Target, a YokE-like PH domain-containing protein from Pseudomonadota: MNNLQVSMNHKKITIDNNIVIDFMEEFPNKLKEFFTLSGNSYVFDREITYLSEKANIIIVISHKIKIYIIFKDYIYLDNTILNSKIVRRFIKKYPILASSYELINPMKLEFKNSNIVWDCLSFTYDAKQAAITLLITTLN

Starting design, a 68-residue minibinder: GPTPDEIAIQQLLKNTEERFDDDDWTLDSVKRFLRAFGKLLKKIEDPEDYKTALDFYERGKKVLKELQ

In silico complex, binder last:
Amino acid sequence: MNNLQVSMNHKKITIDNNIVIDFMEEFPNKLKEFFTLSGNSYVFDREITYLSEKANIIIVISHKIKIYIIFKDYIYLDNTILNSKIVRRFIKKYPILASSYELINPMKLEFKNSNIVWDCLSFTYDAKQAAITLLITTLN
Amino acid sequence: GPTPDEIAIQQLLKNTEERFDDDDWTLDSVKRFLRAFGKLLKKIEDPEDYKTALDFYERGKKVLKELQ
Repeated sequence: MNNLQVSMNHKKITIDNNIVIDFMEEFPNKLKEFFTLSGNSYVFDREITYLSEKANIIIVISHKIKIYIIFKDYIYLDNTILNSKIVRRFIKKYPILASSYELINPMKLEFKNSNIVWDCLSFTYDAKQAAITLLITTLN
Repeated sequence: GPTPDEIAIQQLLKNTEERFDDDDWTLDSVKRFLRAFGKLLKKIEDPEDYKTALDFYERGKKVLKELQ
């Protein structure tokens, strides 16, 4: 299964076989082993490589589990986030999702898929962080 | 009407206004913000958008001072 794009259930999140977050045990206890808590945010202790770029992971737990994959050092965008290297690589790598995206505004792209287990999948540029962030939200 | 670049800049400034006062600044993020906005200021042609961006830049410098 070296080809899982993004899959989620109540126990596991897998992104491209390179990022596996396993909730088989109580999530907060396991998170403390690999993540540093800052407010409601669990910050993964290491940079990862995803889509051939360095990224950071933050997990926020509330009603839903939110996973932020943060690609830093994006100083500005040429017109829209859709032109960015990261978003283009994502769409090319996951062509089924390419048929479901909507450019909400120049800084935000959402993937619409009514049959997917996760609730939200989006890219947003945040100038405050100089970053493009991939957000994955579970359904509950 | 506004060009695609102007629309993108205006949206970026709007998003910055919505996010700026959130309590999630770090020393690293404010340094990256200032670098990004320093380059953005060189690209903005509209005087009102430039003034808005410059205000965020100056406010960011104050945040940096507070975190150091």

The site on the target comprises helical residues Ala127, Lys128 and Gln129; strand residues Lys72, Asn105, Tyr125, Asp126 and Ala130; and loop residues Ile75 to Asn79, Pro106 and Met107. Every residue numbered above 68 belongs to the target, and all others named here belong to the binder.

At the start, binder helix 1 runs from target Asn79 and Pro106 toward Asp126, which forms a salt bridge with binder Arg19. The end of this helix and the following loop gather around target Lys128, while helix 2 meets target Lys72, Ile75, Tyr76 and Gln129. All structures and outcomes here are computed, with no measurement behind them. Each variant is made from, and compared with, the best design so far, called the template.

The thing to know about Phe20→Trp is that it strengthens the predicted interaction with the target. At the end of helix 1, both the old and the new residue make a backbone hydrogen bond to target Lys128, so the contacts do not explain the preference for the larger ring. This variant becomes the template.

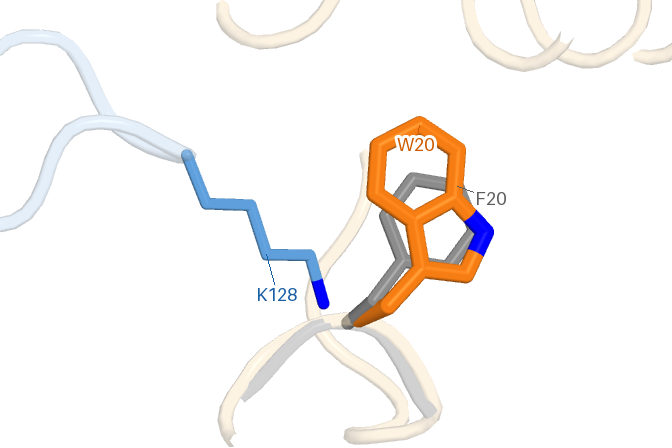
Phe20→Trp beside target Lys128, with the old side chain gray, the new one orange and the target blue. The close-ups each come from a single predicted structure, whose polar contacts are dashed; some don't hold up in repeat predictions, and the text doesn't count them.

Basically, Ala8→Glu + Asp24→Glu + Arg32→Lys pushes predicted binding sharply downward. In the template, Ala8 rests against target Asn79 and Pro106, loop residue Asp24 pairs with target Lys128, and Arg32 in helix 2 lies along target Lys72 and hydrogen bonds to the Gln129 backbone. The variant cannot be placed reliably. Charge is preserved at 24 and 32, but altered reach or a new acid at 8 could each be responsible.

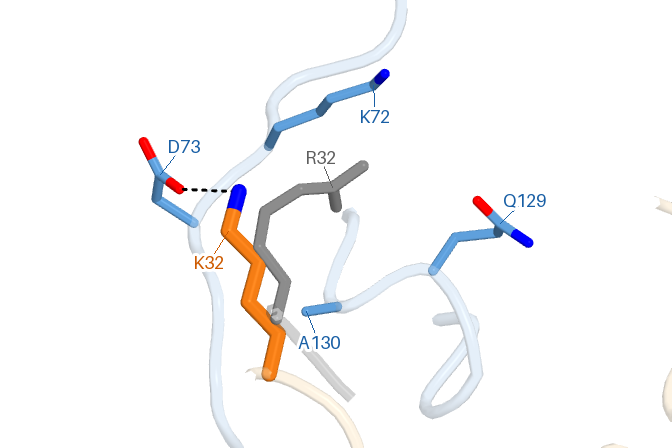
Arg32→Lys with target Lys72, Asp73, Gln129 and Ala130.

Trp20→Arg + Arg35→Lys is tried; binding to the target drops steeply, per model. The replacements remove the ring at 20 and shorten the helix 2 side chain that forms a salt bridge with target Asp73. No dependable complex emerges, and their effects cannot be separated.

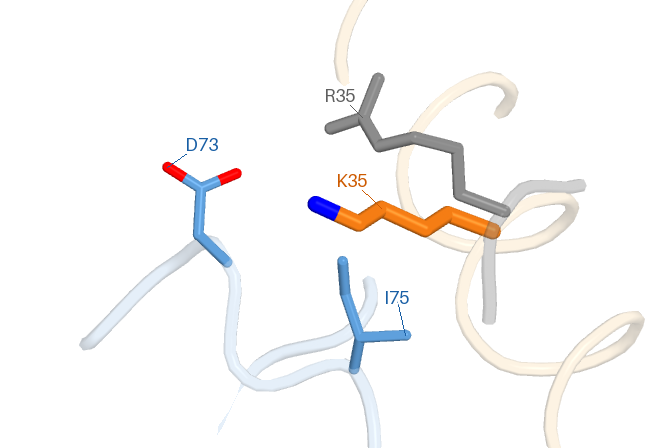
Arg35→Lys near target Asp73 and Ile75, with the variant laid onto the template's pose.

Here Arg19→Leu + Arg35→Met + Ala36→Gly is examined. Predicted binding is greatly diminished by it. Neutral side chains cannot keep the salt bridges from Arg19 to target Asp126 and from Arg35 to target Asp73. Glycine also gives up the methyl group touching target Ile75 and may loosen helix 2. Any of these could contribute, and the binder's position is left uncertain.

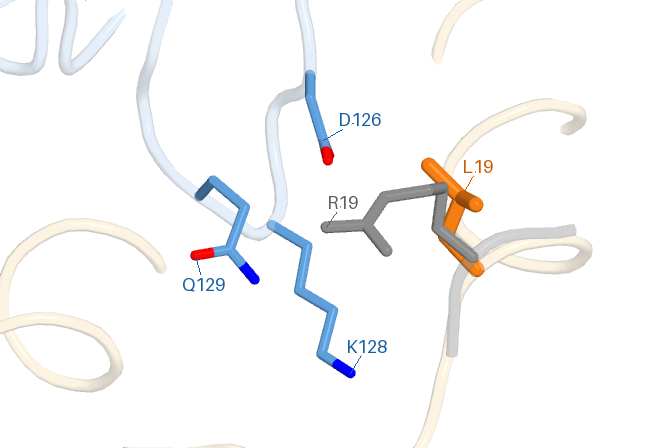
Arg19→Leu with target Asp126, Lys128 and Gln129.

Computed for Gln11→Leu + Arg32→Leu: much weaker binding to the target. Gln11 in helix 1 lies across target Asn105, Pro106 and Met107, and Arg32 reaches Gln129. The variant has no trustworthy placement. Leucine's side chain cannot hydrogen bond, which may matter in the polar surroundings of 32, though neither replacement is tested alone.

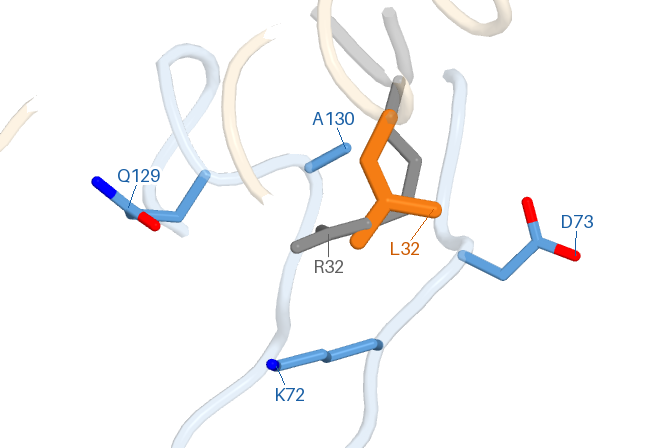
Arg32→Leu with target Lys72, Asp73, Gln129 and Ala130.

It would seem that Asp5→Glu + Gln11→Tyr leaves predicted affinity for the target higher. Tyr11 keeps the packing against target Asn105, Pro106 and Met107 and adds a hydrogen bond to Asn105. Early in helix 1, Glu5 only grazes target Asn79, losing both Asp5's hydrogen bond there and its closeness to the like-charged Asp78. Binder Asn15 gains contact with Met107, while Leu12 leaves Tyr125. A broad ring over proline and methionine could help, as could reduced repulsion. Both replacements enter the template.

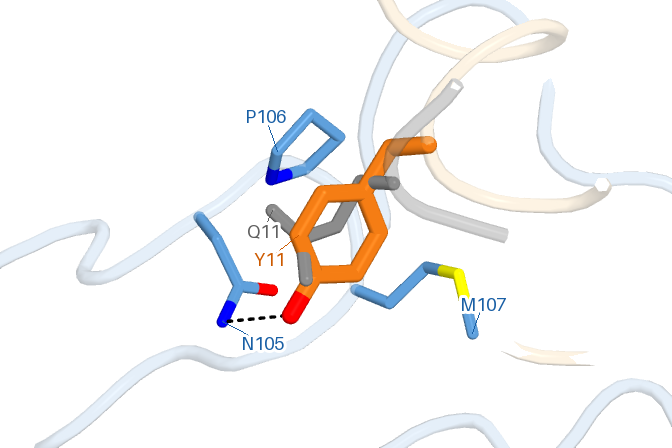
Gln11→Tyr with target Asn105, Pro106 and Met107.

The thing to know about Arg32→His is that it greatly weakens the modelled interaction. The template's Arg32 leans on target Lys72 and Asp73 and hydrogen bonds to both backbone and side chain of Gln129. With histidine, the binder finds no convincing position. This single replacement suggests that arginine's reach and hydrogen bonding outweigh the cost of sitting near the positive Lys72.

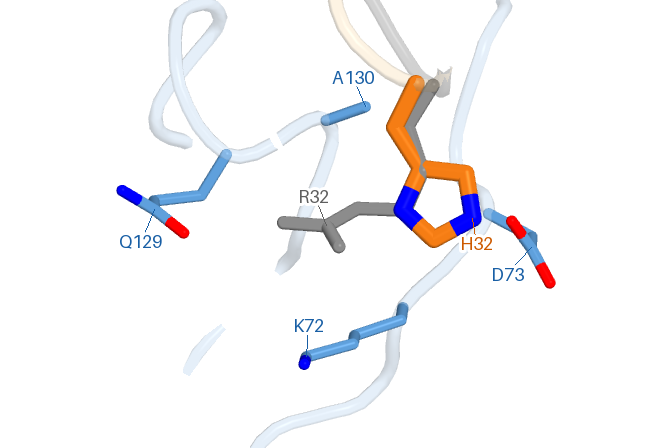
Arg32→His with target Lys72, Asp73, Gln129 and Ala130.

Basically, Tyr11→His + Arg32→Asn pushes computed binding a long way downward. His11 still covers target Pro106 and Met107 but loses Asn105. Asn32, apparently too short to replace arginine's hydrogen bonds, merely brushes target Asp73, Gln129 and Ala130. Binder Asp24 also loses its backbone hydrogen bond to Gln129, so the losses span both helices and the loop.

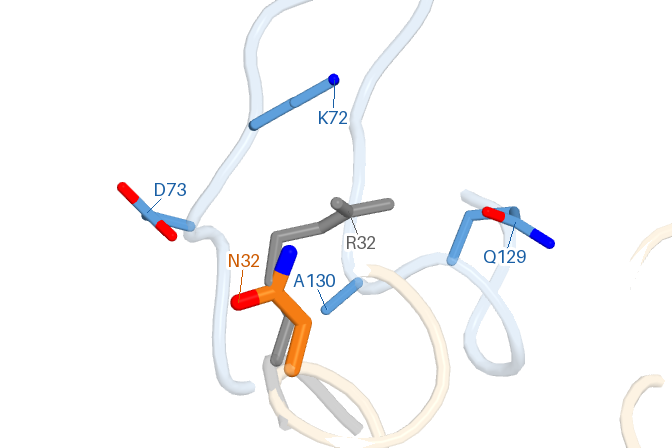
Arg32→Asn with target Lys72, Asp73, Gln129 and Ala130.

Ala36→His is tried; binding to the target drops, per model. Alanine at this helix 2 position touches only target Ile75. Histidine keeps that contact, extends to Tyr125 and Ala127, and hydrogen bonds to Tyr125 and the Tyr76 backbone. These added contacts do not account for the decline, and the template stays as it is.

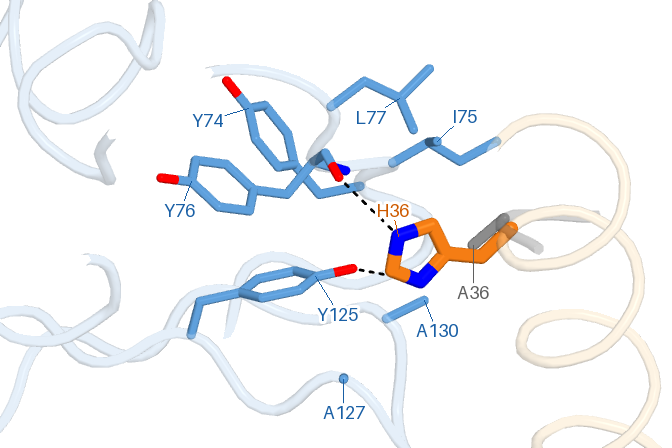
Ala36→His among target residues including Ile75, Tyr76, Tyr125 and Ala127.

Here Arg32→Pro is examined. Modelled binding is severely diminished by it. Proline makes only glancing contact with target Asp73 and Ala130, loses the hydrogen bonds to Gln129, and may distort helix 2. The binder's loop contacts shift too: Asp24 loses its salt bridge to target Lys128 and its backbone hydrogen bond to Gln129, while Asp23 gains a backbone hydrogen bond to Lys128.

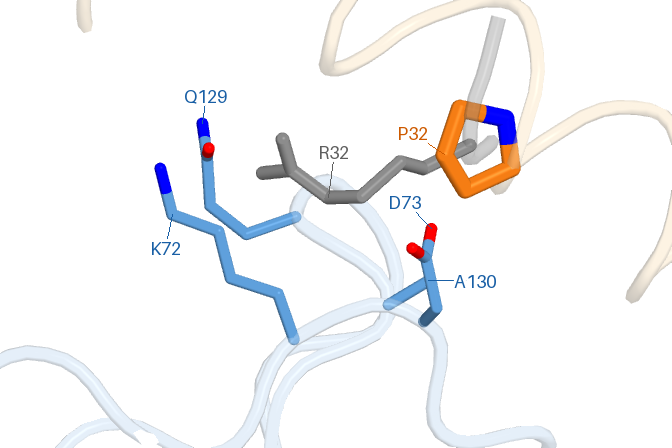
Arg32→Pro with target Lys72, Asp73, Gln129 and Ala130.

Computed for Asn15→Ile + Arg19→Glu + Leu40→Phe: far weaker binding to the target. In the template, Asn15 touches target Met107, Arg19 pairs with Asp126, and Leu40 skims Tyr76. The variant gives no reliable arrangement. Facing Asp126 with another acid is a plausible cause, but the hydrophobic replacements at 15 and 40 may also contribute.

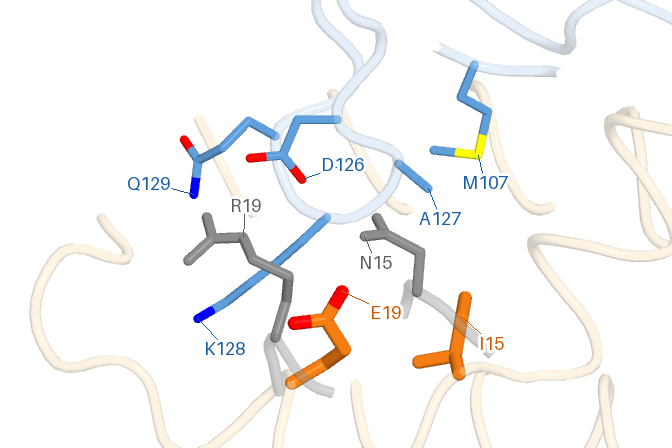
Arg19→Glu + Asn15→Ile near target Met107 and Asp126 to Gln129, with the variant laid onto the template's pose.

It would seem that Asn15→Tyr + Phe33→Glu + Lys43→Asp leaves expected affinity much lower. Position 15 becomes bulkier beside target Met107, and helix 2 loses the Phe33 ring that lies against target Lys128. Lys43 has no lasting contact in this template. Glutamate might in principle pair with Lys128, but it is a poor substitute for a nonpolar surface. With the variant's placement unresolved, the cause stays open.

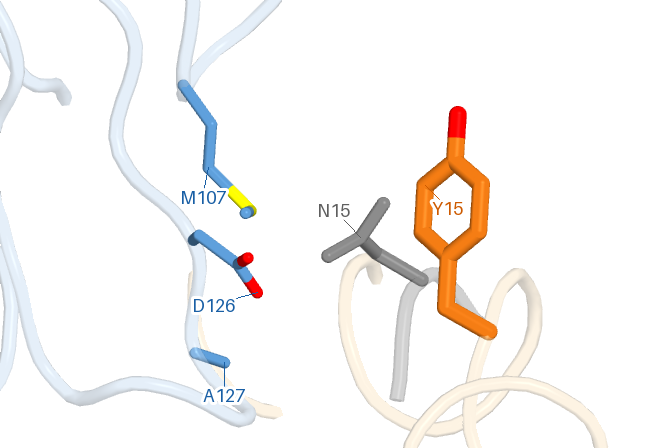
Asn15→Tyr near target Met107, Asp126 and Ala127, with the variant laid onto the template's pose.

The thing to know about Leu12→Tyr + Lys43→Arg is that it weakens the predicted interaction drastically. Leu12 in helix 1 sits against target Ala127, whereas Lys43 has no regular partner. A rigid aromatic ring may fit poorly at 12, but there is no credible complex to confirm this or to rule out Arg43.

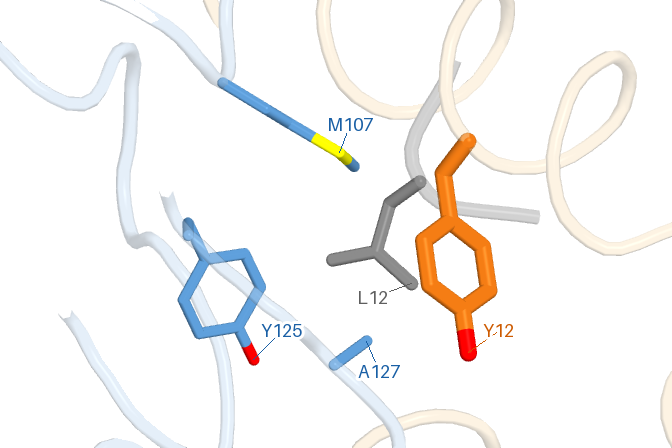
Leu12→Tyr with target Met107, Tyr125 and Ala127.

Basically, Ala36→Phe pushes predicted binding downward. The ring spreads from target Ile75 onto Tyr76, Tyr125 and Ala127. Meanwhile, binder Leu12 trades Ala127 for Tyr125, and Asn15 loses Met107. Taken with the histidine result, this suggests that a large residue at 36 competes for room with helix 1 as it stands in this template.

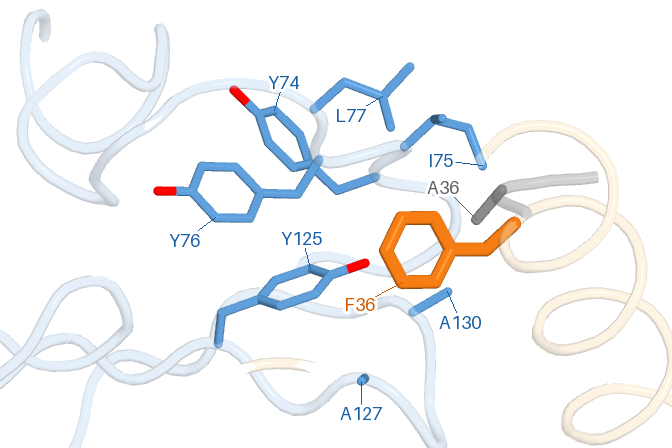
Ala36→Phe among target residues including Ile75, Tyr76, Tyr125 and Ala127.

Leu12→Arg is tried; binding to the target drops, per model. Arginine leaves target Ala127, lies against Leu77 and Met107, and hydrogen bonds to the backbone of Tyr76 and Asp78. Binder Asn15 picks up Ala127, and the Asp23 and Asp24 contacts shift as they do with Pro32. The target loop evidently can accept a long hydrogen bond donor, but accommodating arginine's broad head may cost more than it returns here.

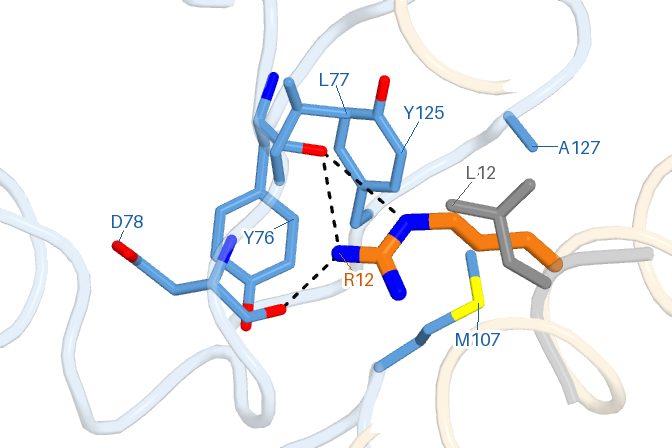
Leu12→Arg with target Tyr76 to Asp78, Met107, Tyr125 and Ala127.

Here Gly1→Met is examined. Predicted binding is diminished by it. Neither residue holds on to the target from the binder's N-terminus, so direct contacts offer no explanation. The same shift at Asp23 and Asp24 recurs, which cautions against reading it as a specific effect of any one replacement.

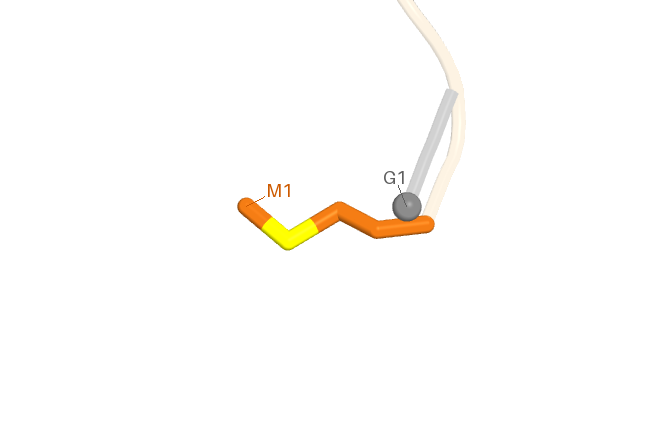
Gly1→Met, with no target residue close enough to be drawn.

Computed for Glu5→His + Asp24→Trp + Phe33→Tyr: much weaker binding to the target. Glu5 has little contact to lose, but Asp24 forms a salt bridge with target Lys128 and hydrogen bonds to Gln129. Tryptophan brings bulk and no charge to that loop, while Tyr33 adds a hydroxyl to the ring beside Lys128. Crowding around this lysine is possible, although the bound arrangement is too uncertain to tell.

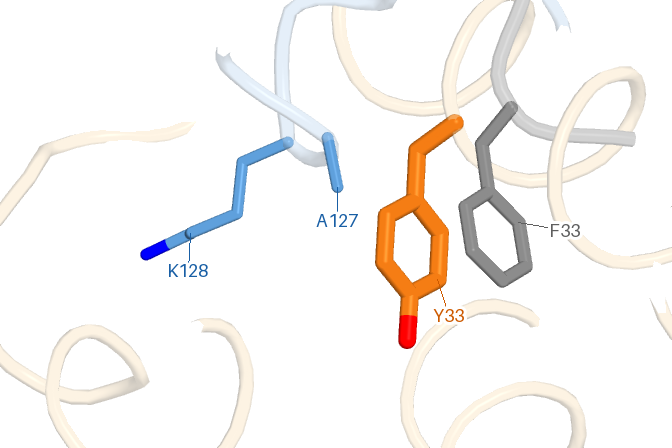
Phe33→Tyr with target Ala127 and Lys128.

It would seem that Arg19→Lys + Lys43→Ala leaves modelled affinity far lower. Lys19 still touches target Asp126, but lacks arginine's salt bridge and its contacts with Lys128. Binder Asp24 also lets go of Lys128 and Gln129. Ala43 just reaches target Leu77, where lysine has no steady contact. The losses point toward position 19, suggesting that charge alone is insufficient there, though the replacement is not isolated.

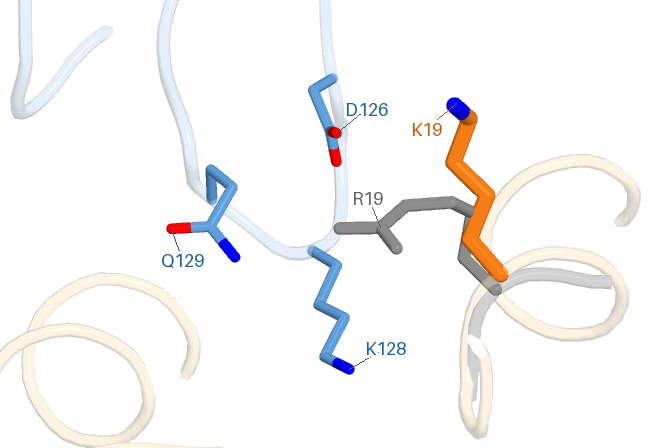
Arg19→Lys with target Asp126, Lys128 and Gln129.

The thing to know about Leu12→Lys + Thr16→Ile + Ala36→His is that it strengthens the predicted interaction with the target. Lys12 leaves target Ala127, runs along Met107 and Tyr125, and hydrogen bonds to the backbone of Tyr76, Leu77 and Asp78, whose carbonyls are natural partners for its amino group. One helical turn on, Ile16 settles against Ala127 and Lys128, where threonine hardly reaches Ala127. His36 exchanges Ile75 for Tyr125 and Ala130, hydrogen bonding to Tyr125. Binder Asn15 moves from Met107 to Tyr125 and bonds to its backbone, while Asp24 loses its salt bridge.

His36 alone lowers predicted binding, so its setting appears to matter. Perhaps lysine makes room by turning toward the target loop while isoleucine takes over the packing at Ala127. No single replacement can be credited, and all three are carried forward.

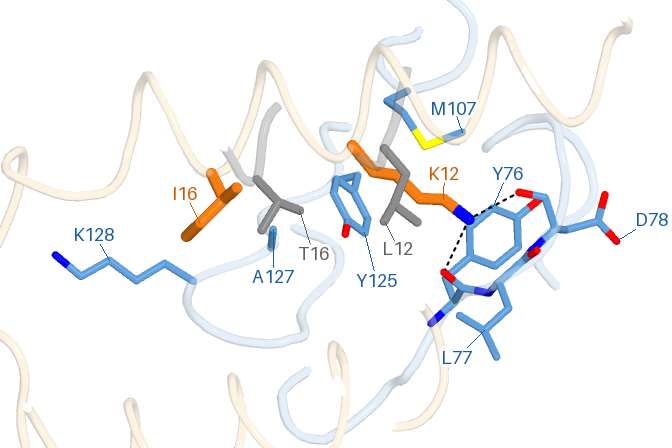
Leu12→Lys + Thr16→Ile with target Tyr76 to Asp78, Met107, Tyr125, Ala127 and Lys128.

This last variant is the best overall, with a confidently modelled interface and predicted binding far better than the starting design's. It carries Asp5→Glu + Gln11→Tyr + Leu12→Lys + Thr16→Ile + Phe20→Trp + Ala36→His.

Final design: GPTPEEIAIQYKLKNIEERWDDDDWTLDSVKRFLRHFGKLLKKIEDPEDYKTALDFYERGKKVLKELQ

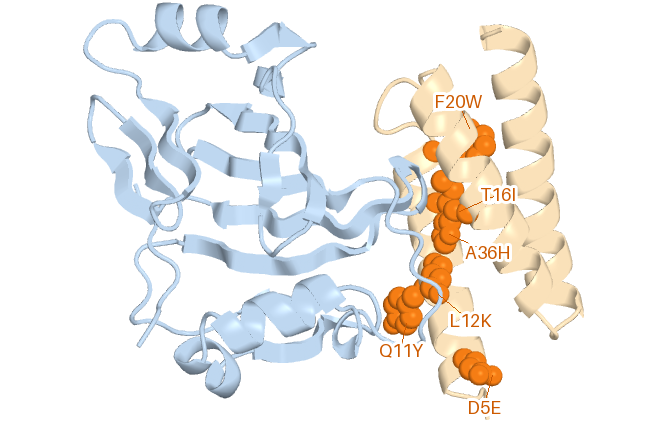
The whole final complex, with the target pale blue, the binder pale orange and the side chains that differ from the start as orange spheres.

The predictions favor a binder that engages the target's Tyr125 to Ala130 stretch with both helices. Arginine at binder position 32, hydrogen bonding to target Gln129, has the firmest support: every variant replacing it fares far worse, including those with no other change. Arginine at 19, paired with target Asp126, also appears important, although it is only ever replaced in combination. Around target Lys128, the favored arrangement combines packing from binder Ile16, Trp25 and Phe33 with backbone hydrogen bonds from 19, 20 and 23, and tryptophan is preferred to phenylalanine at 20.

Elsewhere, the predictions favor tyrosine at 11 over target Asn105 and Pro106, introduced alongside Glu5. They also favor, as a set, a slender hydrogen bond donor at 12 for the target's Tyr76 to Asp78 backbone, a branched nonpolar residue at 16, and histidine at 36 against target Tyr125. They argue against shortening the arginines at 19 and 32, against arginine at 12 or a ring at 36 on its own, and against assuming that preserved charge or extra contacts will make a better design.